# Mutating a minibinder against RusA

The target is the crossover junction endodeoxyribonuclease RusA from Planctomycetota.

Target sequence: MVTELTLPYPPSINHYFSYYQGRPVLSKDARTYRHQVRRMAIAAGIKPLMGPLAIRIDITPPDDRRRDADNVQKSVLDALQHAGAFWDDSQVVWLLSIKHEAQKSGTIRVQLSDETSQSLSPSMEIA

Starting binder sequence: SDERAKMIQKKIIKRLEKAAGAENLEIWYRDDNGPILVESKDDDEELMKKLKKIAKKILKEFSEYVYEDDVELLKDPDGNPVLFTADYPFRPV

The two are predicted to dock like this:
Amino acid sequence: MVTELTLPYPPSINHYFSYYQGRPVLSKDARTYRHQVRRMAIAAGIKPLMGPLAIRIDITPPDDRRRDADNVQKSVLDALQHAGAFWDDSQVVWLLSIKHEAQKSGTIRVQLSDETSQSLSPSMEIA
Amino acid sequence: SDERAKMIQKKIIKRLEKAAGAENLEIWYRDDNGPILVESKDDDEELMKKLKKIAKKILKEFSEYVYEDDVELLKDPDGNPVLFTADYPFRPV
Repeated sequence: MVTELTLPYPPSINHYFSYYQGRPVLSKDARTYRHQVRRMAIAAGIKPLMGPLAIRIDITPPDDRRRDADNVQKSVLDALQHAGAFWDDSQVVWLLSIKHEAQKSGTIRVQLSDETSQSLSPSMEIA
Repeated sequence: SDERAKMIQKKIIKRLEKAAGAENLEIWYRDDNGPILVESKDDDEELMKKLKKIAKKILKEFSEYVYEDDVELLKDPDGNPVLFTADYPFRPV
């Protein structure tokens, strides 16, 4: 089955953690993002996927500023895992991130599928 | 520690099952980490509110750093209640 989510654009991974007394702690923005994704996942009827996964992430940045796609990908996957969409990064056996032209506010579209129900597009050419 | 985290998770699950009857719940969890998601098979909202209080109480017994939304009662697309207990364990690392 393919499950789809439309998510807000995530906070920067560089500000995802802070240090307090020598230990990493989740920043307020990252904690807020995790909770937003949790609520959206539950409202969409997502149940935890237990086996191998294919994930596609369509990234629409909020502006034309240069950003690393893999940093955005990491923030999105972190939030999905902690929302219970999947349990472990090792489940992800196929991963595609596509960067699109910027639009106001930005947006993230995610598609998740189990390996046996893969209907996601093959990998696109890497730029 | 991982052993303490597993103990707290199991305590939450056992207490929820005892309060509701295990046959009345669907629970998604993983032994080694991750959130606990719970649904009532009868979509019993009052029961789920009771279970929310139980889960929150257990977390507070073991951790000083329990945020208000670490245990949430949410709604799925059909309006049915889903109880979410955030990532356990609550580790300093």

All structures and effects on binding described here are computed, and none has been tested by experiment.

## The fourth strand and the loops

What does Y29I+A86E+P92S do to the starting binder?

This mutant ranks lower. On the binder's fourth strand, A86 only grazes target R38, whereas E86 forms a salt bridge with it and hydrogen-bonds to target H82. However, binder D87 loses its own hydrogen bond to H82, and binder L74 stops packing against R38. The loop positions 29 and 92 touch the target only lightly before and after. The new contacts may come at the expense of existing ones, but no single mutation can be blamed.

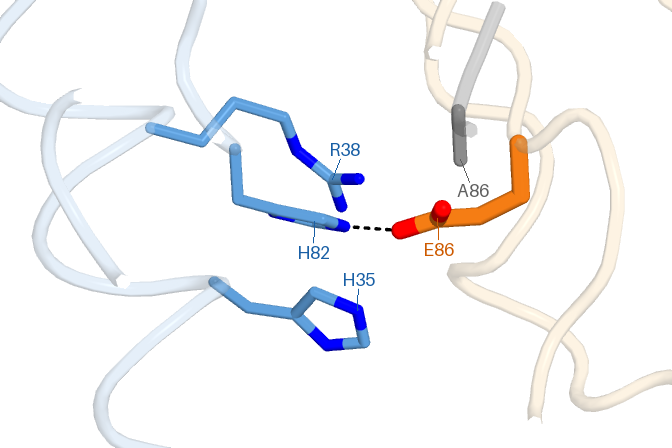
A86E is shown with target H35, R38 and H82, with the old side chain in gray, the new one in orange and target residues in blue. These views use one predicted model apiece and draw its polar contacts as dashes; the text follows the consensus of the predictions, so the two can differ.

How does the charge reversal D87K fare on the same strand?

It is predicted to be strongly deleterious. In the parent, still the starting design, D87 packs against target H82 and hydrogen-bonds to it. With lysine, the model finds no reliable binding arrangement. A long, positive side chain probably cannot replace a short hydrogen-bond acceptor on this arginine-rich surface.

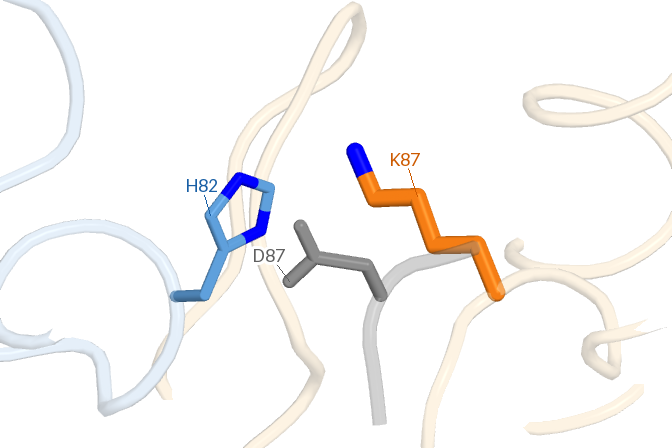
D87K is laid onto the parent's pose beside target H82.

What about A86V, one position earlier?

By the model, this mutant is much less likely to bind. Alanine brushes target R38, while valine keeps no consistent contact. So small a loss does not explain the size of the drop, although a branched side chain may fit poorly here.

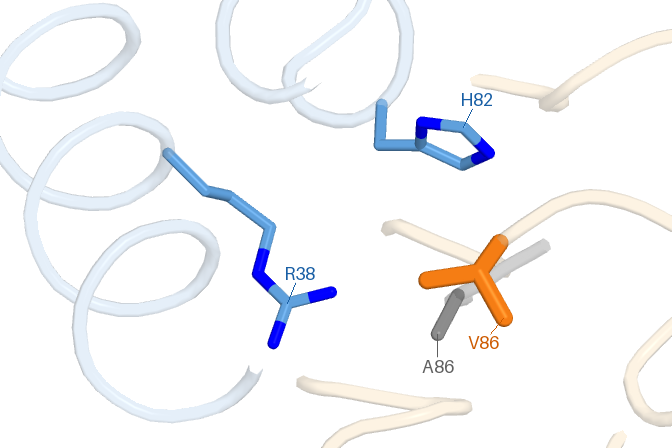
A86V is shown with target R38 and H82.

What happens when F84Y adds a hydroxyl to this strand?

The mutant ranks below the parent. Binder F84 lies against R38 and A83, which belong to two target helices. Tyrosine keeps both contacts and adds a hydrogen bond to the backbone of target H82. That bond may not repay the cost of taking a polar group out of water.

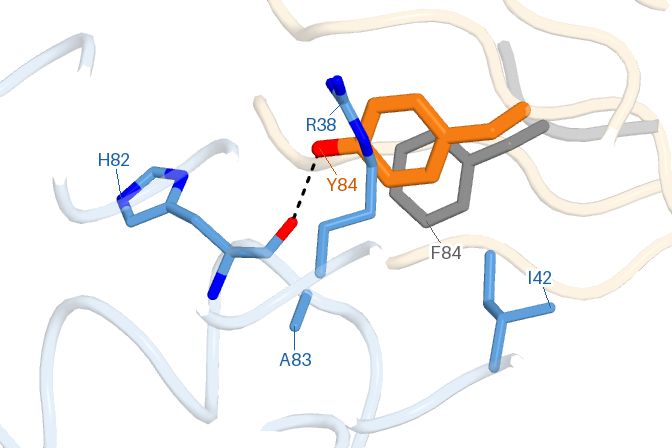
F84Y is shown with target R38, I42, H82 and A83.

How does the binder respond to the loop mutation R30Y?

Its ranking falls sharply. Binder R30 rests against target W87, and the tyrosine mutant has no dependable pose. Tyrosine can pack against tryptophan in principle, so the parent's contacts leave the cause unclear.

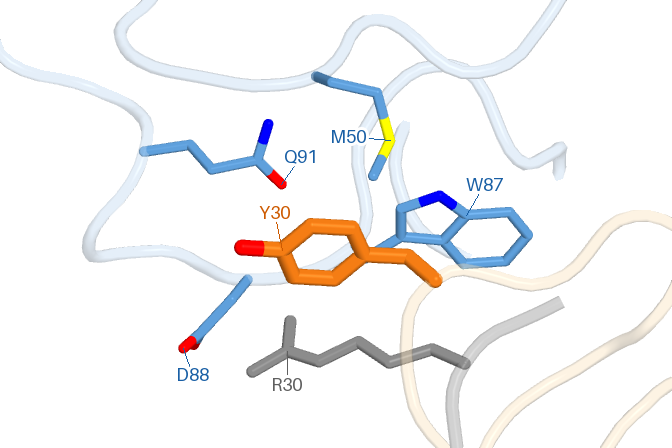
R30Y is shown with target M50, W87, D88 and Q91.

What is the effect of P92Q in the binder's tail?

It is predicted to be deleterious. Proline lightly touches target P24, and glutamine makes no lasting contact. Elsewhere, binder P35 gains packing against target H82, while binder L74 loses it against target R38. Both mutants that replace P92 rank lower, which suggests that its rigid ring helps position the tail.

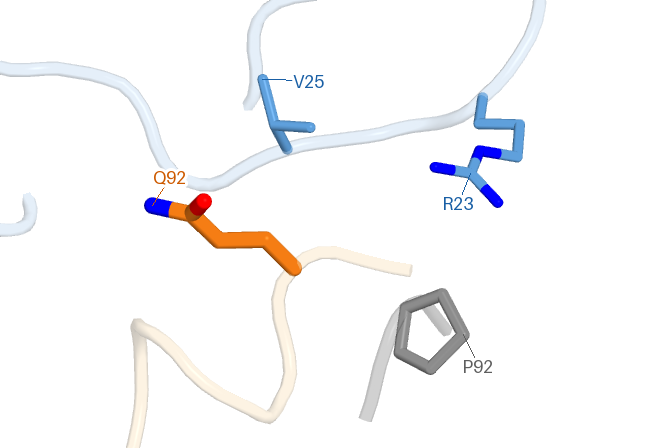
P92Q is shown with target R23 and V25.

## The first three strands and their surroundings

What follows from E72N on the third strand?

The mutant ranks far lower. Binder E72 forms salt bridges with both R38 and R39, neighbors on a target helix. Asparagine is shorter and uncharged, and the model can no longer place the binder with confidence. The paired salt bridges are probably an anchor for the complex.

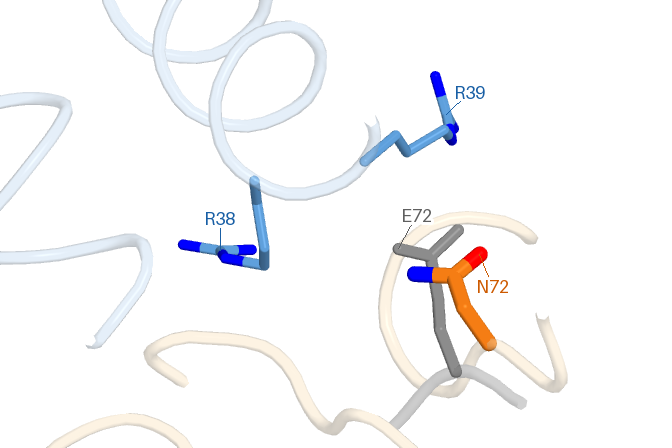
E72N is shown with target R38 and R39.

How does the combination W28Y+N33K+K75R compare with the parent?

It ranks higher and becomes the new parent. On the first strand, W28 packs against target K47 and P48, and the smaller Y28 keeps the P48 contact. Loop residue N33 has no stable partner, whereas K33 reaches target D88 and forms a salt bridge. Position 75 skims target I42 and A43 with either side chain, and binder V93 gains packing against target V25. The new charge pair is a plausible contributor, but this mutant cannot separate the three mutations.

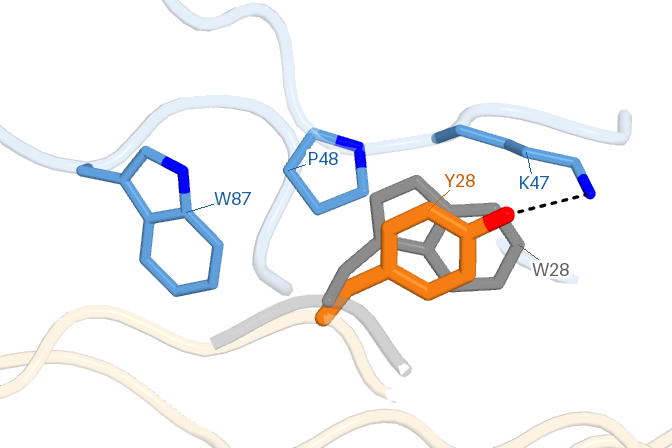
W28Y is shown with target K47, P48 and W87.

Does L47I, in the binder's second helix, make a difference?

It makes predicted binding much less likely. Binder L47 has no regular contact with the target, yet the isoleucine mutant yields no trustworthy pose, so interface contacts offer no explanation. Isoleucine branches close to the backbone and might disturb the helix or its packing within the binder.

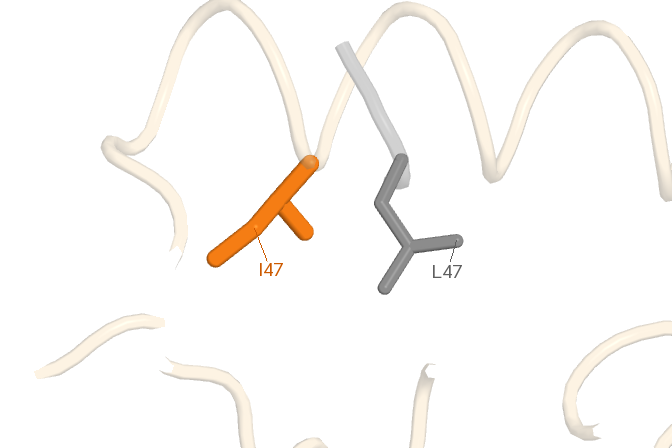
L47I is laid onto the parent's pose, with no target residue close enough to draw.

What does the model make of P35Y on the second strand?

It predicts a strongly deleterious effect. Binder P35 nestles against target H82, G84 and W87, and with tyrosine the complex becomes uncertain. The compact proline probably fits this spot, and shapes the backbone, in a way a large aromatic residue cannot.

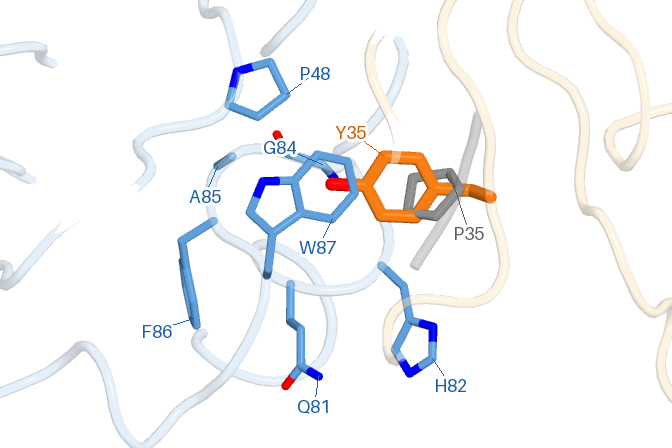
P35Y is laid onto the parent's pose beside target P48, Q81, H82, G84, A85, F86 and W87.

Where does Y29W+R30A+E39A rank?

It falls far below the parent. Binder W29 loses the light touch that tyrosine has on target W87. A30 still packs against W87 but lacks the salt bridge that R30 makes with target D88 in this parent. On the second strand, A39 gives up the salt bridge from E39 to target K47. Losing two charge pairs could account for the drop, though each mutation's share is unknown.

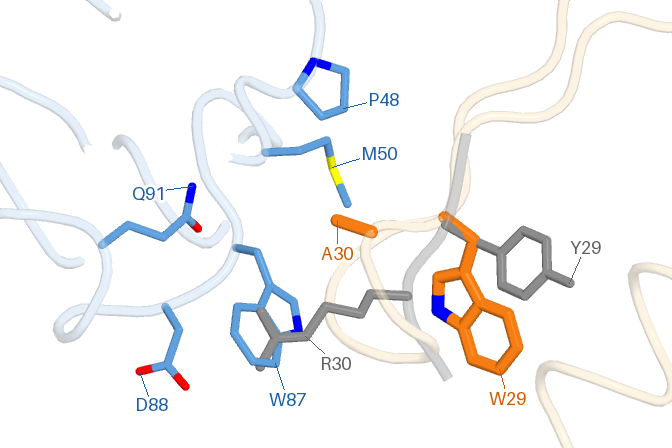
R30A and Y29W are shown with target P48, M50, W87, D88 and Q91.

What does K33S do on its own?

This mutant is less likely to bind, by the model. Serine loses both the packing and the salt bridge that binder K33 has with target D88, although binder R30 gains a hydrogen bond to the backbone of target W87. The result suggests that lysine's reach and charge are useful in this parent.

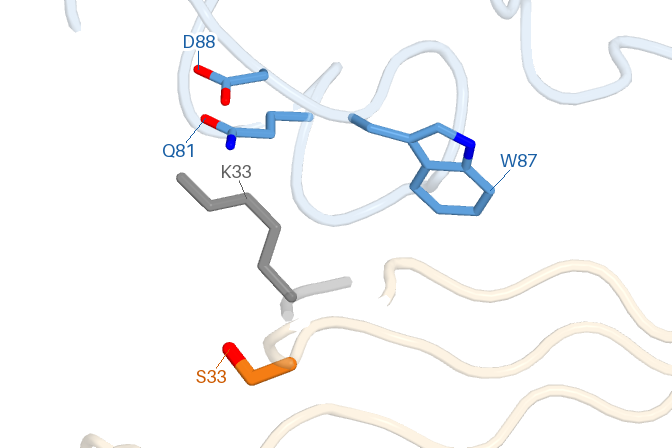
K33S is shown with target Q81, W87 and D88.

How does the second helix take L59K?

The mutation is predicted to be beneficial, and it is carried into the parent. Neither leucine nor lysine holds a contact with the target, but the whole pose shifts. Binder E39 now packs against target P48, and binder R4 against target R23 despite their like charges. Binder R30 and K33 both lose their salt bridges to target D88, so those pairs are dispensable in the new pose. The gain appears indirect, and the contacts do not reveal its cause.

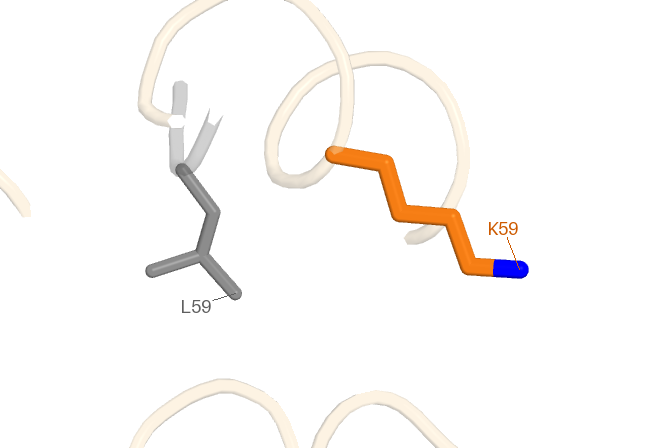
L59K is shown with the old binder laid onto the new pose, with no target residue close enough to draw.

## The tail and the packing around H82 and W87

What comes of F90L in the tail?

It is predicted to be neutral, and the parent is kept. Binder F90 has only a glancing contact with target P24, which leucine lacks. Binder R4 and L74 also lose packing against target R23 and R38, respectively. The ring at position 90 seems to contribute little.

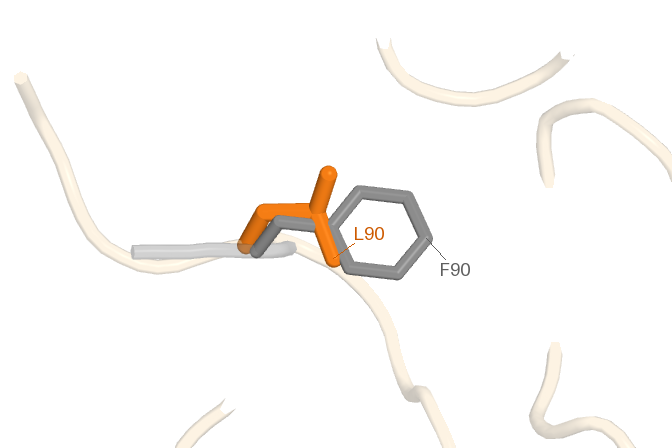
F90L is shown with no target residue close enough to draw.

How does F84H perform on the fourth strand?

It ranks much lower. In this parent, binder F84 packs against target R38, I42 and A83. Histidine loses I42 while hydrogen-bonding to R38 and the backbones of target H82 and A83. Among other rearrangements, binder D87 loses its hydrogen bond to H82. Both tyrosine and histidine add hydrogen bonds here yet rank lower, suggesting that the site prefers a nonpolar ring.

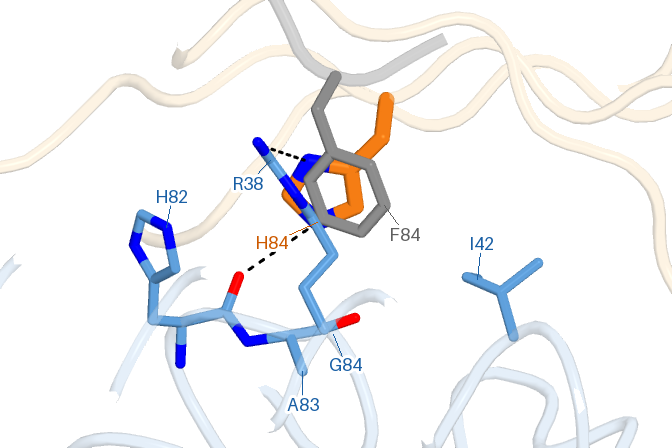
F84H is shown with target R38, I42, H82, A83 and G84.

What is the outcome of Y28I+K33Q+P35V?

The model rates this mutant far less likely to bind. Binder Y28 spans target P48, M50 and W87, and isoleucine loses M50. Binder P35 packs against target H82 and W87, whereas valine merely grazes H82. Position 33 makes only light contacts either way, and binder D70 loses a backbone hydrogen bond with target R38. Thinner packing around W87 is a likely cause, though no mutation is isolated.

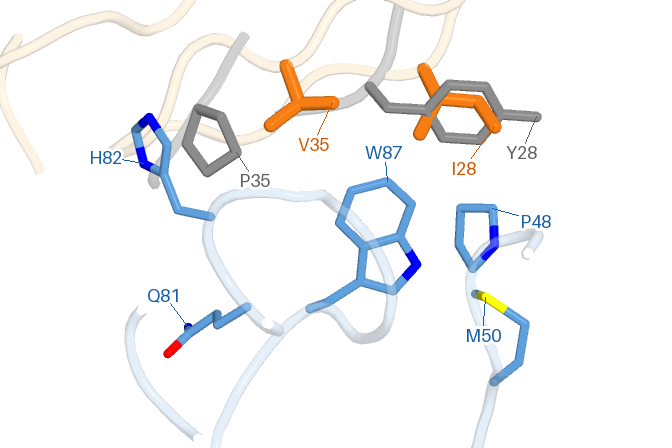
Y28I and P35V are shown with target P48, M50, Q81, H82 and W87.

What does V93A change at the binder's C terminus?

The ranking stays about level, and the mutation is not kept. Binder V93 and P92 make backbone hydrogen bonds with target R23. Both disappear, and alanine just brushes target Y20 and Q21. The tip of the tail therefore looks like a minor attachment.

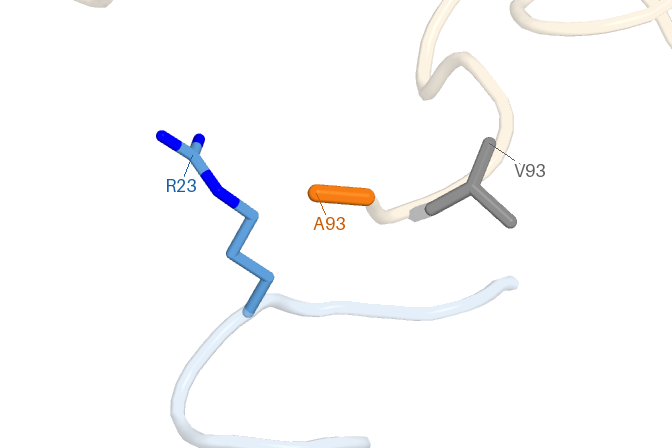
V93A is shown with target R23.

How does the loop mutation R30F fare in this parent?

Its predicted effect is neutral, so arginine stays. Binder R30 packs against target W87, and phenylalanine extends that contact to target G84 and F86, while binder E39 loses its packing against target P48. An aromatic ring is evidently tolerated here. R30Y was tried in a different parent, so its poor result could reflect either the hydroxyl or the background.

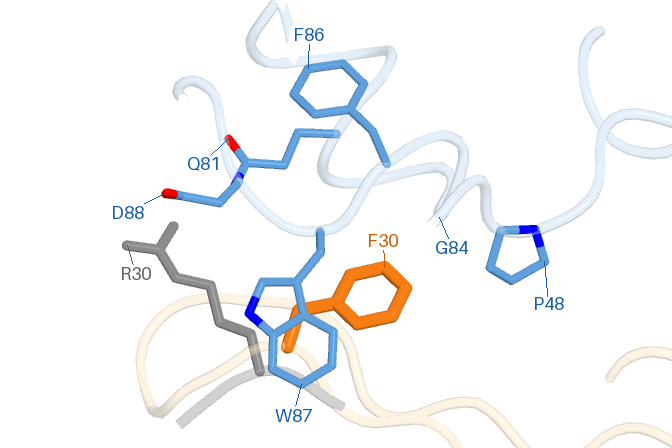
R30F is shown with target P48, Q81, G84, F86, W87 and D88.

## What the predictions favor against RusA

The best design carries W28Y+N33K+L59K+K75R. It ranks far above the start and has a confidently modeled interface.

Final binder sequence: SDERAKMIQKKIIKRLEKAAGAENLEIYYRDDKGPILVESKDDDEELMKKLKKIAKKIKKEFSEYVYEDDVELLRDPDGNPVLFTADYPFRPV

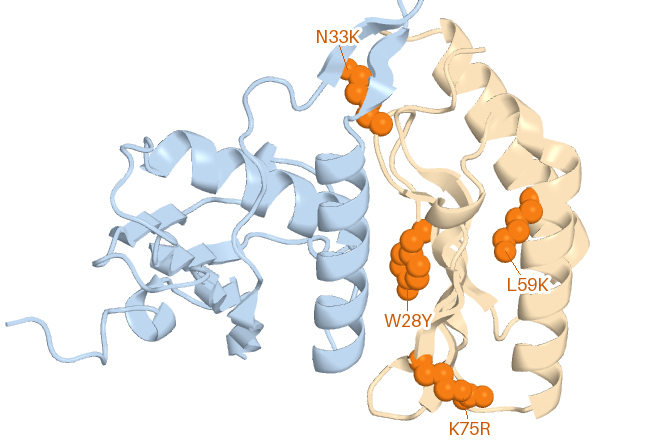
The final complex is shown with the target in pale blue, the binder in pale orange and side chains that differ from the start as orange spheres.

The predictions favor acidic residues facing the target's basic helix. Binder E72 pairs with target R38 and R39, and binder D87 pairs with target R34 while hydrogen-bonding to H82. Binder D69 and D70 also pair with target R31, although neither was mutated.

Beside these charges, the models prefer nonpolar packing, with binder F84 against target R38, I42 and A83, supported by binder L74 and V82. Around target W87, the best design uses a compact proline at binder position 35 and an aromatic residue at 28, while position 30 accepts arginine or phenylalanine. In the tail, positions 90 and 93 tolerate smaller side chains, but P92 seems worth keeping.

The predictions argue against removing the charge at binder position 72 or reversing it at 87, putting a polar ring at 84, and adding bulk at 35 or 86. Extra contacts alone do not ensure a higher rank, and residues away from the interface also count: the model favors leucine over isoleucine at binder position 47, and lysine over leucine at 59.